The target was a DUF4180 domain-containing protein from a Pseudomonadota bacterium. Its site was largely helical, with a patch of small and nonpolar residues bordered by charged side chains and loops.

Target sequence: MIVYSLNGERVAEIVAQGAPLDSDRDVSELIAEARGSNAQWVVIPAERLSKDFFRLAATAGGFIEKFVRHKLRLAILGDVEAPAALSEKSVVFLRDSNELYARLGSVK

Starting binder sequence: SERAERVIAETLEYIENAIDEVRNDPSLTEDTIEGMSRFAQYLIRNAKDEGIDADEAEEAFEELEEAIEERQ

Predicted starting complex, target first:
Amino acid sequence: MIVYSLNGERVAEIVAQGAPLDSDRDVSELIAEARGSNAQWVVIPAERLSKDFFRLAATAGGFIEKFVRHKLRLAILGDVEAPAALSEKSVVFLRDSNELYARLGSVK
Amino acid sequence: SERAERVIAETLEYIENAIDEVRNDPSLTEDTIEGMSRFAQYLIRNAKDEGIDADEAEEAFEELEEAIEERQ
Repeated sequence: MIVYSLNGERVAEIVAQGAPLDSDRDVSELIAEARGSNAQWVVIPAERLSKDFFRLAATAGGFIEKFVRHKLRLAILGDVEAPAALSEKSVVFLRDSNELYARLGSVK
Repeated sequence: SERAERVIAETLEYIENAIDEVRNDPSLTEDTIEGMSRFAQYLIRNAKDEGIDADEAEEAFEELEEAIEERQ
């Protein structure tokens, strides 16, 4: 996890190398680390999500609902098709770092 | 509209998958099941906030609640 500031927002960016983040423990540990760093944004590389992430309701529901509950903004970084059912309010889907800087840098 | 159809189709797919998992995976904890249920309600709320007819999704959610009750 790399923590930095972007336009007055603290961002916790997850490294791309590692096992898929697919258990309740993985999510809870991630949220605890982000909160301990006073992050408002968590950025997860798509490489850290399983290919069937949204088909596994326990994984998707437990993961995203916990971010919503803790009022943490979630960004998925990489080549992932954004589900239409997810509004842009809690989860944003960004293709690359240029989109990340543009989206977070323009938020005011 | 095409967007409304995609939103409802994705919402129904999530809820149907949740029903199957609740019925067929005994390892799910109560906390996980509650998160699955809350996320289903969140998706339905999002559809309604856009003015999309969510009646079919609400019917599927009732089936999810039945599956959760049967498990207990």

The binder met the site with its first two helices. Helix 1 reached the target's A57 and the loop around A84, while helix 2 lay across G61, I64 and E65. Every swap below was made in the binder, on the best design so far. All structures and outcomes here were computational predictions, untested by experiment.

Round 1 combined V7->L, E21->R, T29->D and L43->K, and scored far below the starting design. The binder's E21 had hydrogen-bonded to the backbone of target A57 and A58, while V7 and L43 rested against target A85. The variant could not be placed reliably. Reversing the charge at 21 and putting lysine beside a nonpolar loop were both plausible causes.

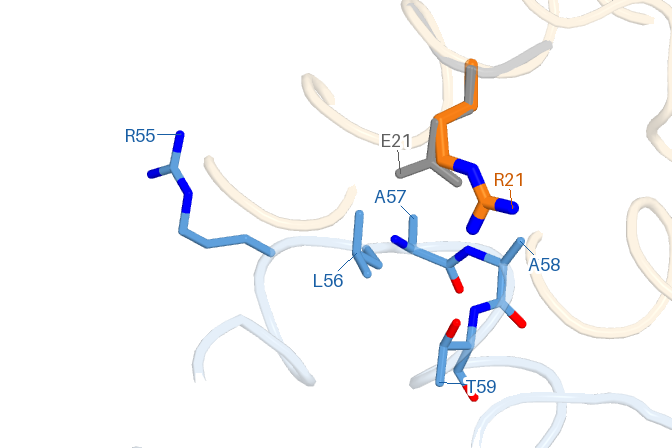
E21->R, overlaid on the earlier pose near target L56, A57 and A58, with the old side chain gray, the new one orange and target residues blue. Only one of the repeated predictions is pictured each time, with dashes for its possible hydrogen bonds; a bond that most other predictions lack is treated as absent in the text.

Round 2 tried Y14->P and E21->I in helix 1, which were predicted to weaken binding greatly. Y14 had touched target G61 and hydrogen-bonded to the backbone of A57. No trustworthy complex emerged, perhaps because proline disrupts helices and isoleucine cannot make glutamate's hydrogen bonds.

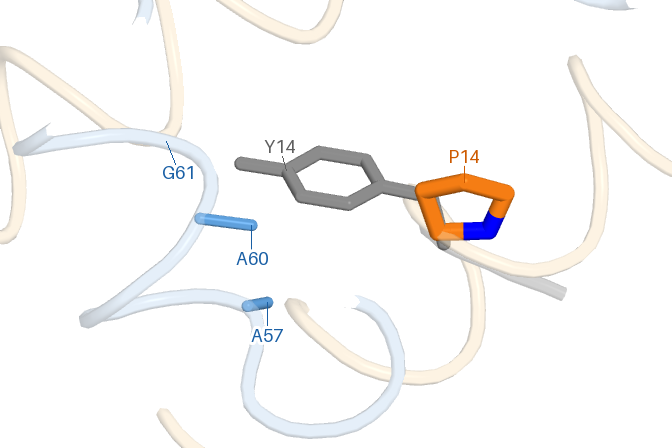
Y14->P, overlaid on the earlier pose beside target A57, A60 and G61.

In round 3, Y14->M, T29->N, G35->H and M36->Y together scored far below the start. In helix 2, G35 had grazed target G61 and E65, and M36 had covered A57 and A58. Larger rings may have crowded this close approach, though the variant's placement was too uncertain to tell.

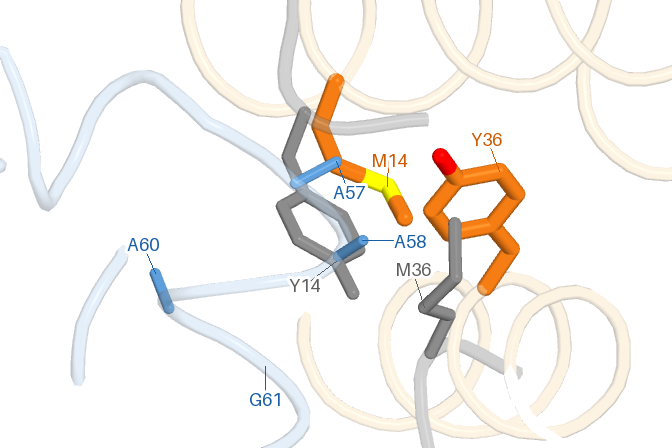
Y14->M and M36->Y beside target A57, A58, A60 and G61.

Round 4 made R38->G and F39->L in helix 2, and the result was predicted to bind more tightly. R38 had formed a salt bridge with target E65 but sat near the positive R69, and glycine gave up both the attraction and the repulsion. L39 kept phenylalanine's contacts with target G61 and I64, trading E65 and L86 for A60. Elsewhere, binder D31 gained a salt bridge to target K66 and L43 reached target L86, suggesting that smaller side chains let the helix settle better. Both swaps were kept.

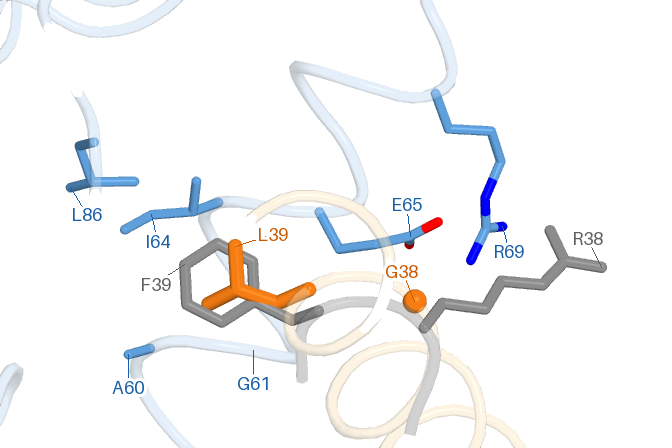
F39->L and R38->G with target A60, G61, I64, E65 and R69.

Round 5 paired V7->T with L39->R and scored far below the best design so far, with no dependable binding position. V7 had lain against target A84 and A85, and L39 against G61 and I64. Both swaps brought polar groups into nonpolar contacts, where arginine's charge would probably be costly to bury.

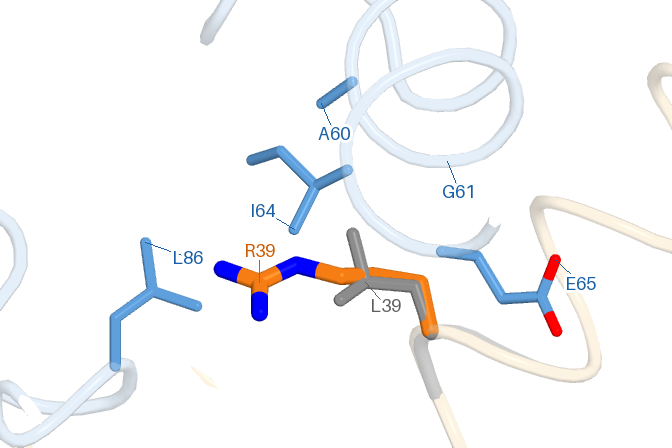
L39->R, overlaid on the earlier pose near target A60, G61 and I64.

With A18->M and L43->Y, round 6 was predicted to bind much more weakly. A18, in helix 1, had only brushed target A57, while L43 fitted against A85 and L86. The new arrangement was uncertain, but either position may have lacked room for a larger side chain.

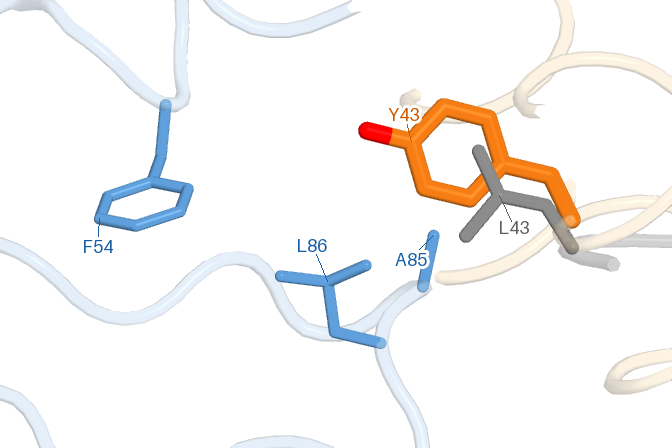
L43->Y beside target F54, A85 and L86.

Round 7 introduced T32->K and E34->R early in helix 2, and they were predicted to strengthen binding. T32 had hydrogen-bonded to target D24. Lysine made a salt bridge there, reached the backbone of D22 and kept the contact with A58. R34, however, replaced a salt bridge to target R69 with neighboring positive charges. The contacts pointed to K32 as the likelier benefit, but neither swap was tested alone. Both were carried forward.

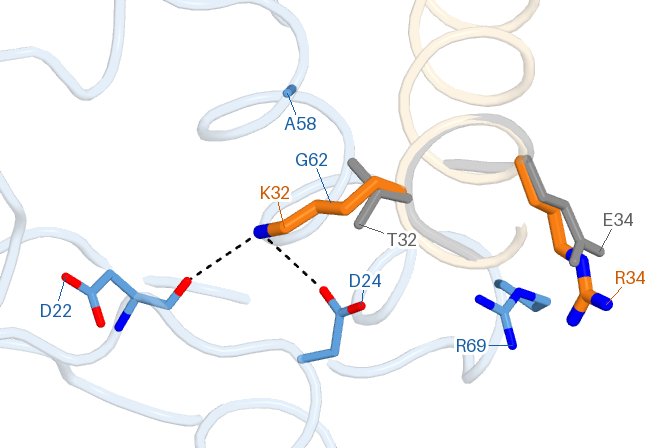
T32->K and E34->R with target D22, D24, A58 and R69.

Round 8, E21->F and N46->G, scored far below the best design so far and yielded no reliable complex. Phenylalanine could not replace E21's hydrogen bonds to the target backbone. Glycine removed the side chain that had touched target S87, and may also have loosened helix 2.

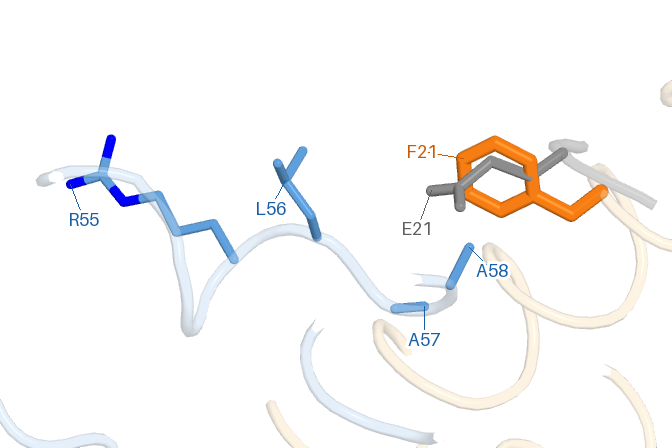
E21->F beside target R55, L56, A57 and A58.

R3->D and L39->N followed in round 9 and were predicted to weaken binding sharply. R3, near the start of helix 1, had donated a hydrogen bond to the backbone of target A84, which aspartate could not do. Asparagine is close to leucine in size, so its polarity was the likelier problem beside target I64. The binder's new position was unresolved.

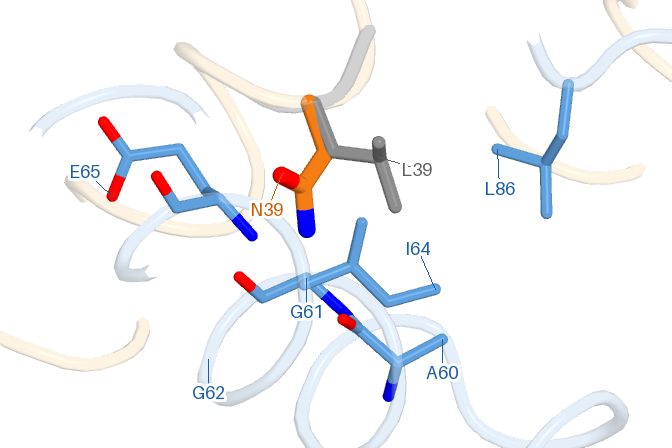
L39->N, overlaid on the earlier pose near target A60, G61 and I64.

Round 10 tested A18->V and L43->F, which scored far lower and left no convincing placement. Phenylalanine preserved the nonpolar character facing target A85 and L86, so its shape may have been at fault. Valine, branched and less suited to helices than alanine, could also have hurt near target A57.

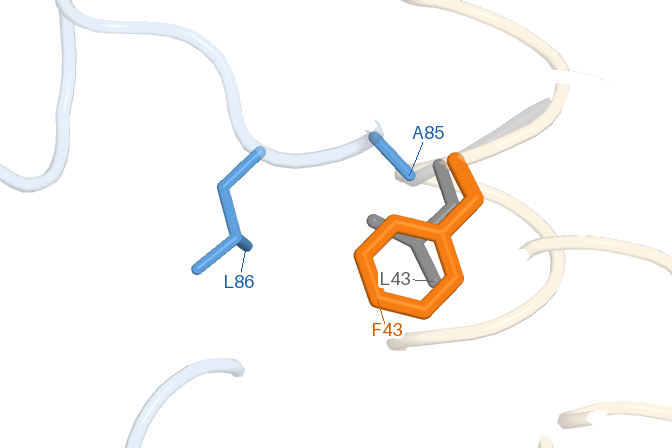
L43->F beside target A85 and L86.

Round 11 changed helix 1 with E2->P, T11->I, Y14->F and N17->R, and scored above the best design so far. R17 hydrogen-bonded to the backbone of target F54, where N17 had reached R55. F14 stayed against target A57, so tyrosine's hydroxyl appeared dispensable. I11, like threonine, only skimmed target A85, and position 2 made no lasting contact. Binder L39 lost its contact with target A60. No single swap could be credited, and all four were kept.

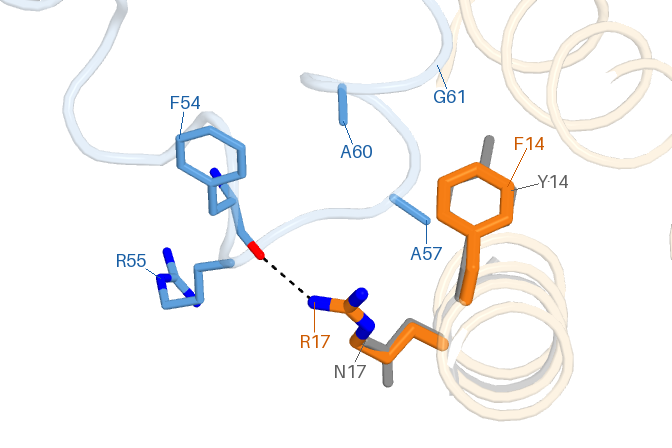
Y14->F and N17->R with target F54, R55 and A57.

In round 12, R17->M and K32->N gave a design predicted to bind more weakly. M17 lost the hydrogen bond to target F54 and made only glancing contact with R55 and A57. N32 still touched target A58 but lost the salt bridge to D24, and binder D31 also slipped off D24. Losing these polar links probably explained the decline.

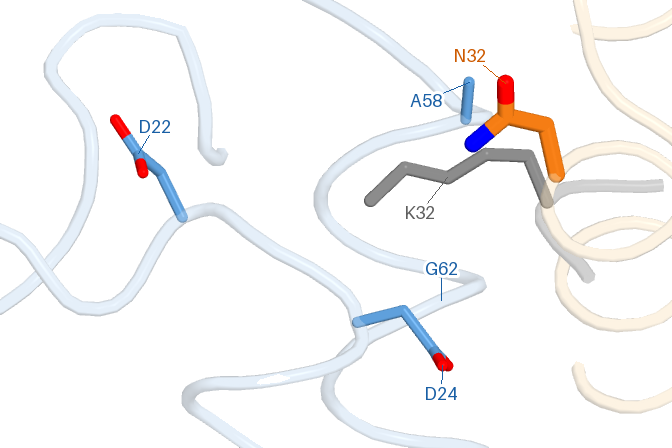
K32->N beside target D22, D24 and A58.

Round 13 made E13->D in helix 1 and F61->L in helix 3, and scored above the best design so far. Neither binder position touched the target consistently, before or after. Binder R17 gained a hydrogen bond to the backbone of target R55, possibly through a small shift in the fold, but direct contacts did not explain the gain. Both swaps stayed.

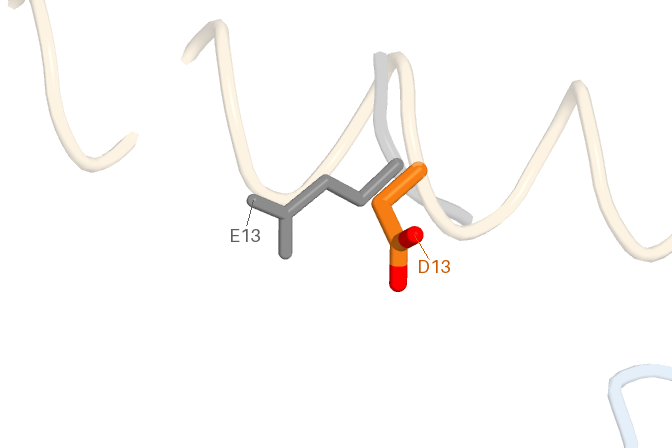
E13->D, with no target residue close enough to draw.

Round 14 brought E21->M and D49->M, and predicted binding was much weaker. M21 touched target A58 but lost glutamate's backbone hydrogen bonds, while position 49 in helix 2 made no steady contact in either form. Binder R17 also lost its bond to target F54, and T29 and K32 lost theirs to D24. This suggested that E21 helped hold its neighbors in place.

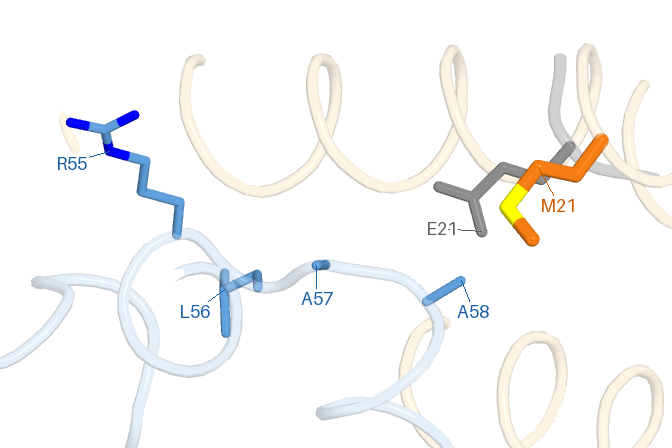
E21->M beside target R55, L56, A57 and A58.

E21->D and L39->K, in round 15, scored far lower and could not be placed with confidence. Aspartate kept the negative charge but may have been too short to reach the backbone of target A57 and A58. Lysine put a charge where leucine had met target G61 and I64, which could equally have caused the drop.

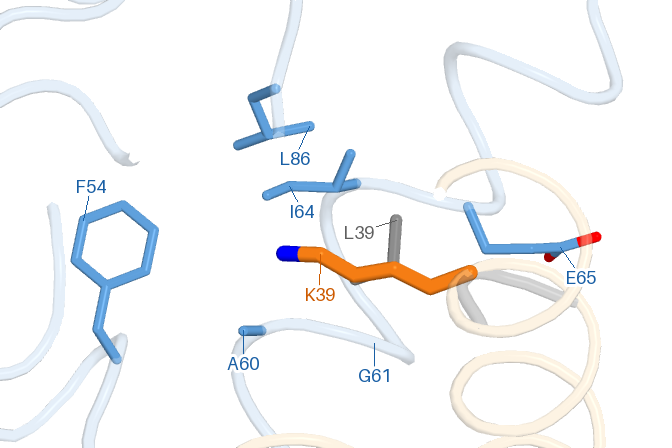
L39->K, overlaid on the earlier pose near target G61, I64 and E65.

Round 16 combined E10->R with F14->H, and was predicted to weaken binding severely. In helix 1, E10 had lain against target P83 and A84 and hydrogen-bonded to the backbone of A84 and A85. Arginine cannot accept such bonds, and histidine offered target A57 a more polar ring. Either might explain why no clear binding position remained.

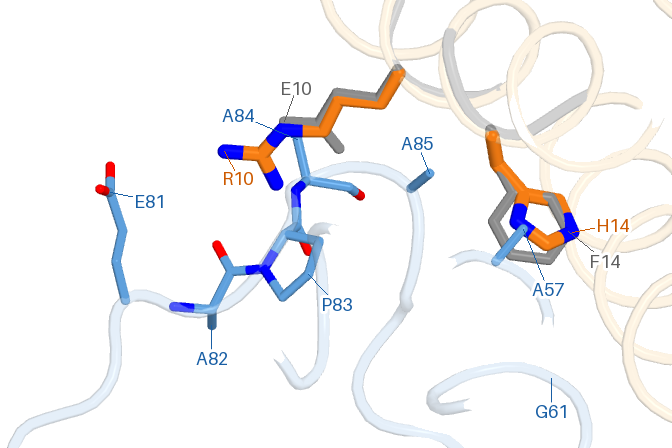
E10->R and F14->H, overlaid on the earlier pose near target A57, P83, A84 and A85.

Round 17 paired E21->M with L43->A and scored far below the best design so far. Methionine again touched target A58 without the backbone bonds, and alanine lost L86 and scarcely reached A85. Binder R17 lost its bond to target F54 and sat near the positive R55, while T29 and D31 lost contacts with target D24. A new contact between binder N46 and target S87 evidently did not compensate.

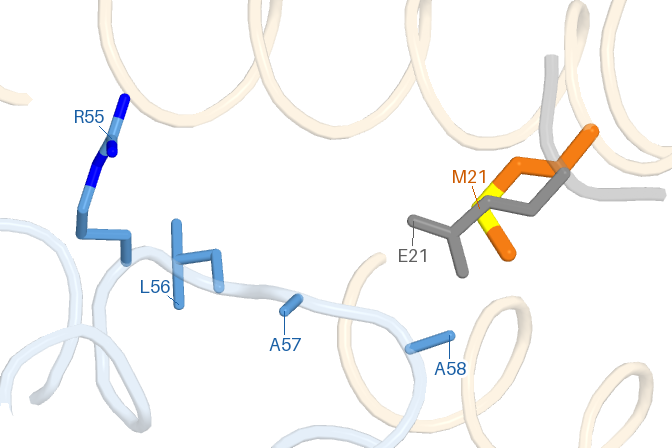
E21->M with target R55, L56, A57 and A58.

The best design overall came from round 13 and scored far above the start. It carried E2->P, T11->I, E13->D, Y14->F, N17->R, T32->K, E34->R, R38->G, F39->L and F61->L.

Final binder sequence: SPRAERVIAEILDFIERAIDEVRNDPSLTEDKIRGMSGLAQYLIRNAKDEGIDADEAEEALEELEEAIEERQ

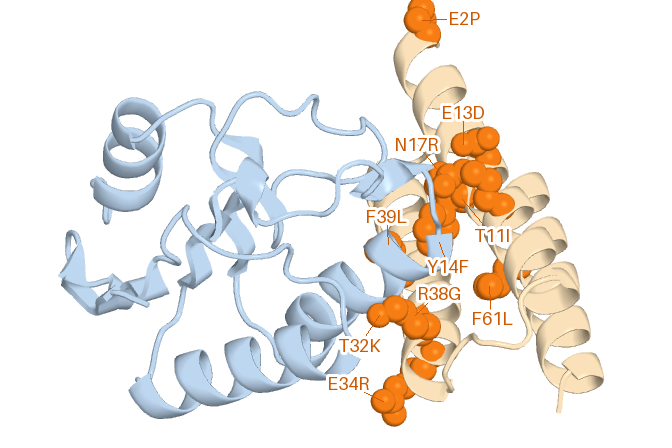
The final complex, with the target pale blue, the binder pale orange and side chains that differ from the start as orange spheres.

For this target, the predictions favored glutamates at binder positions 10 and 21, accepting hydrogen bonds from the target backbone at A84 and A85 and at A57 and A58, respectively. Between them, the preferred side chains were nonpolar: leucine at 39 against target G61 and I64, leucine at 43 against A85 and L86, and a phenylalanine or tyrosine ring at 14 against A57. Binder V7, M36 and Y42 completed that surface. At the edges, the best design used arginine at 17 to reach the backbone of target F54 and R55, lysine at 32 to pair with target D24, and aspartate at 31 to pair with target K66.

The predictions argued against replacing either glutamate, putting a polar or charged side chain at 39, or making 43 aromatic, charged or very small. Because every swap came with at least one other, the best-supported warnings were those that recurred across rounds, at binder positions 21, 39 and 43.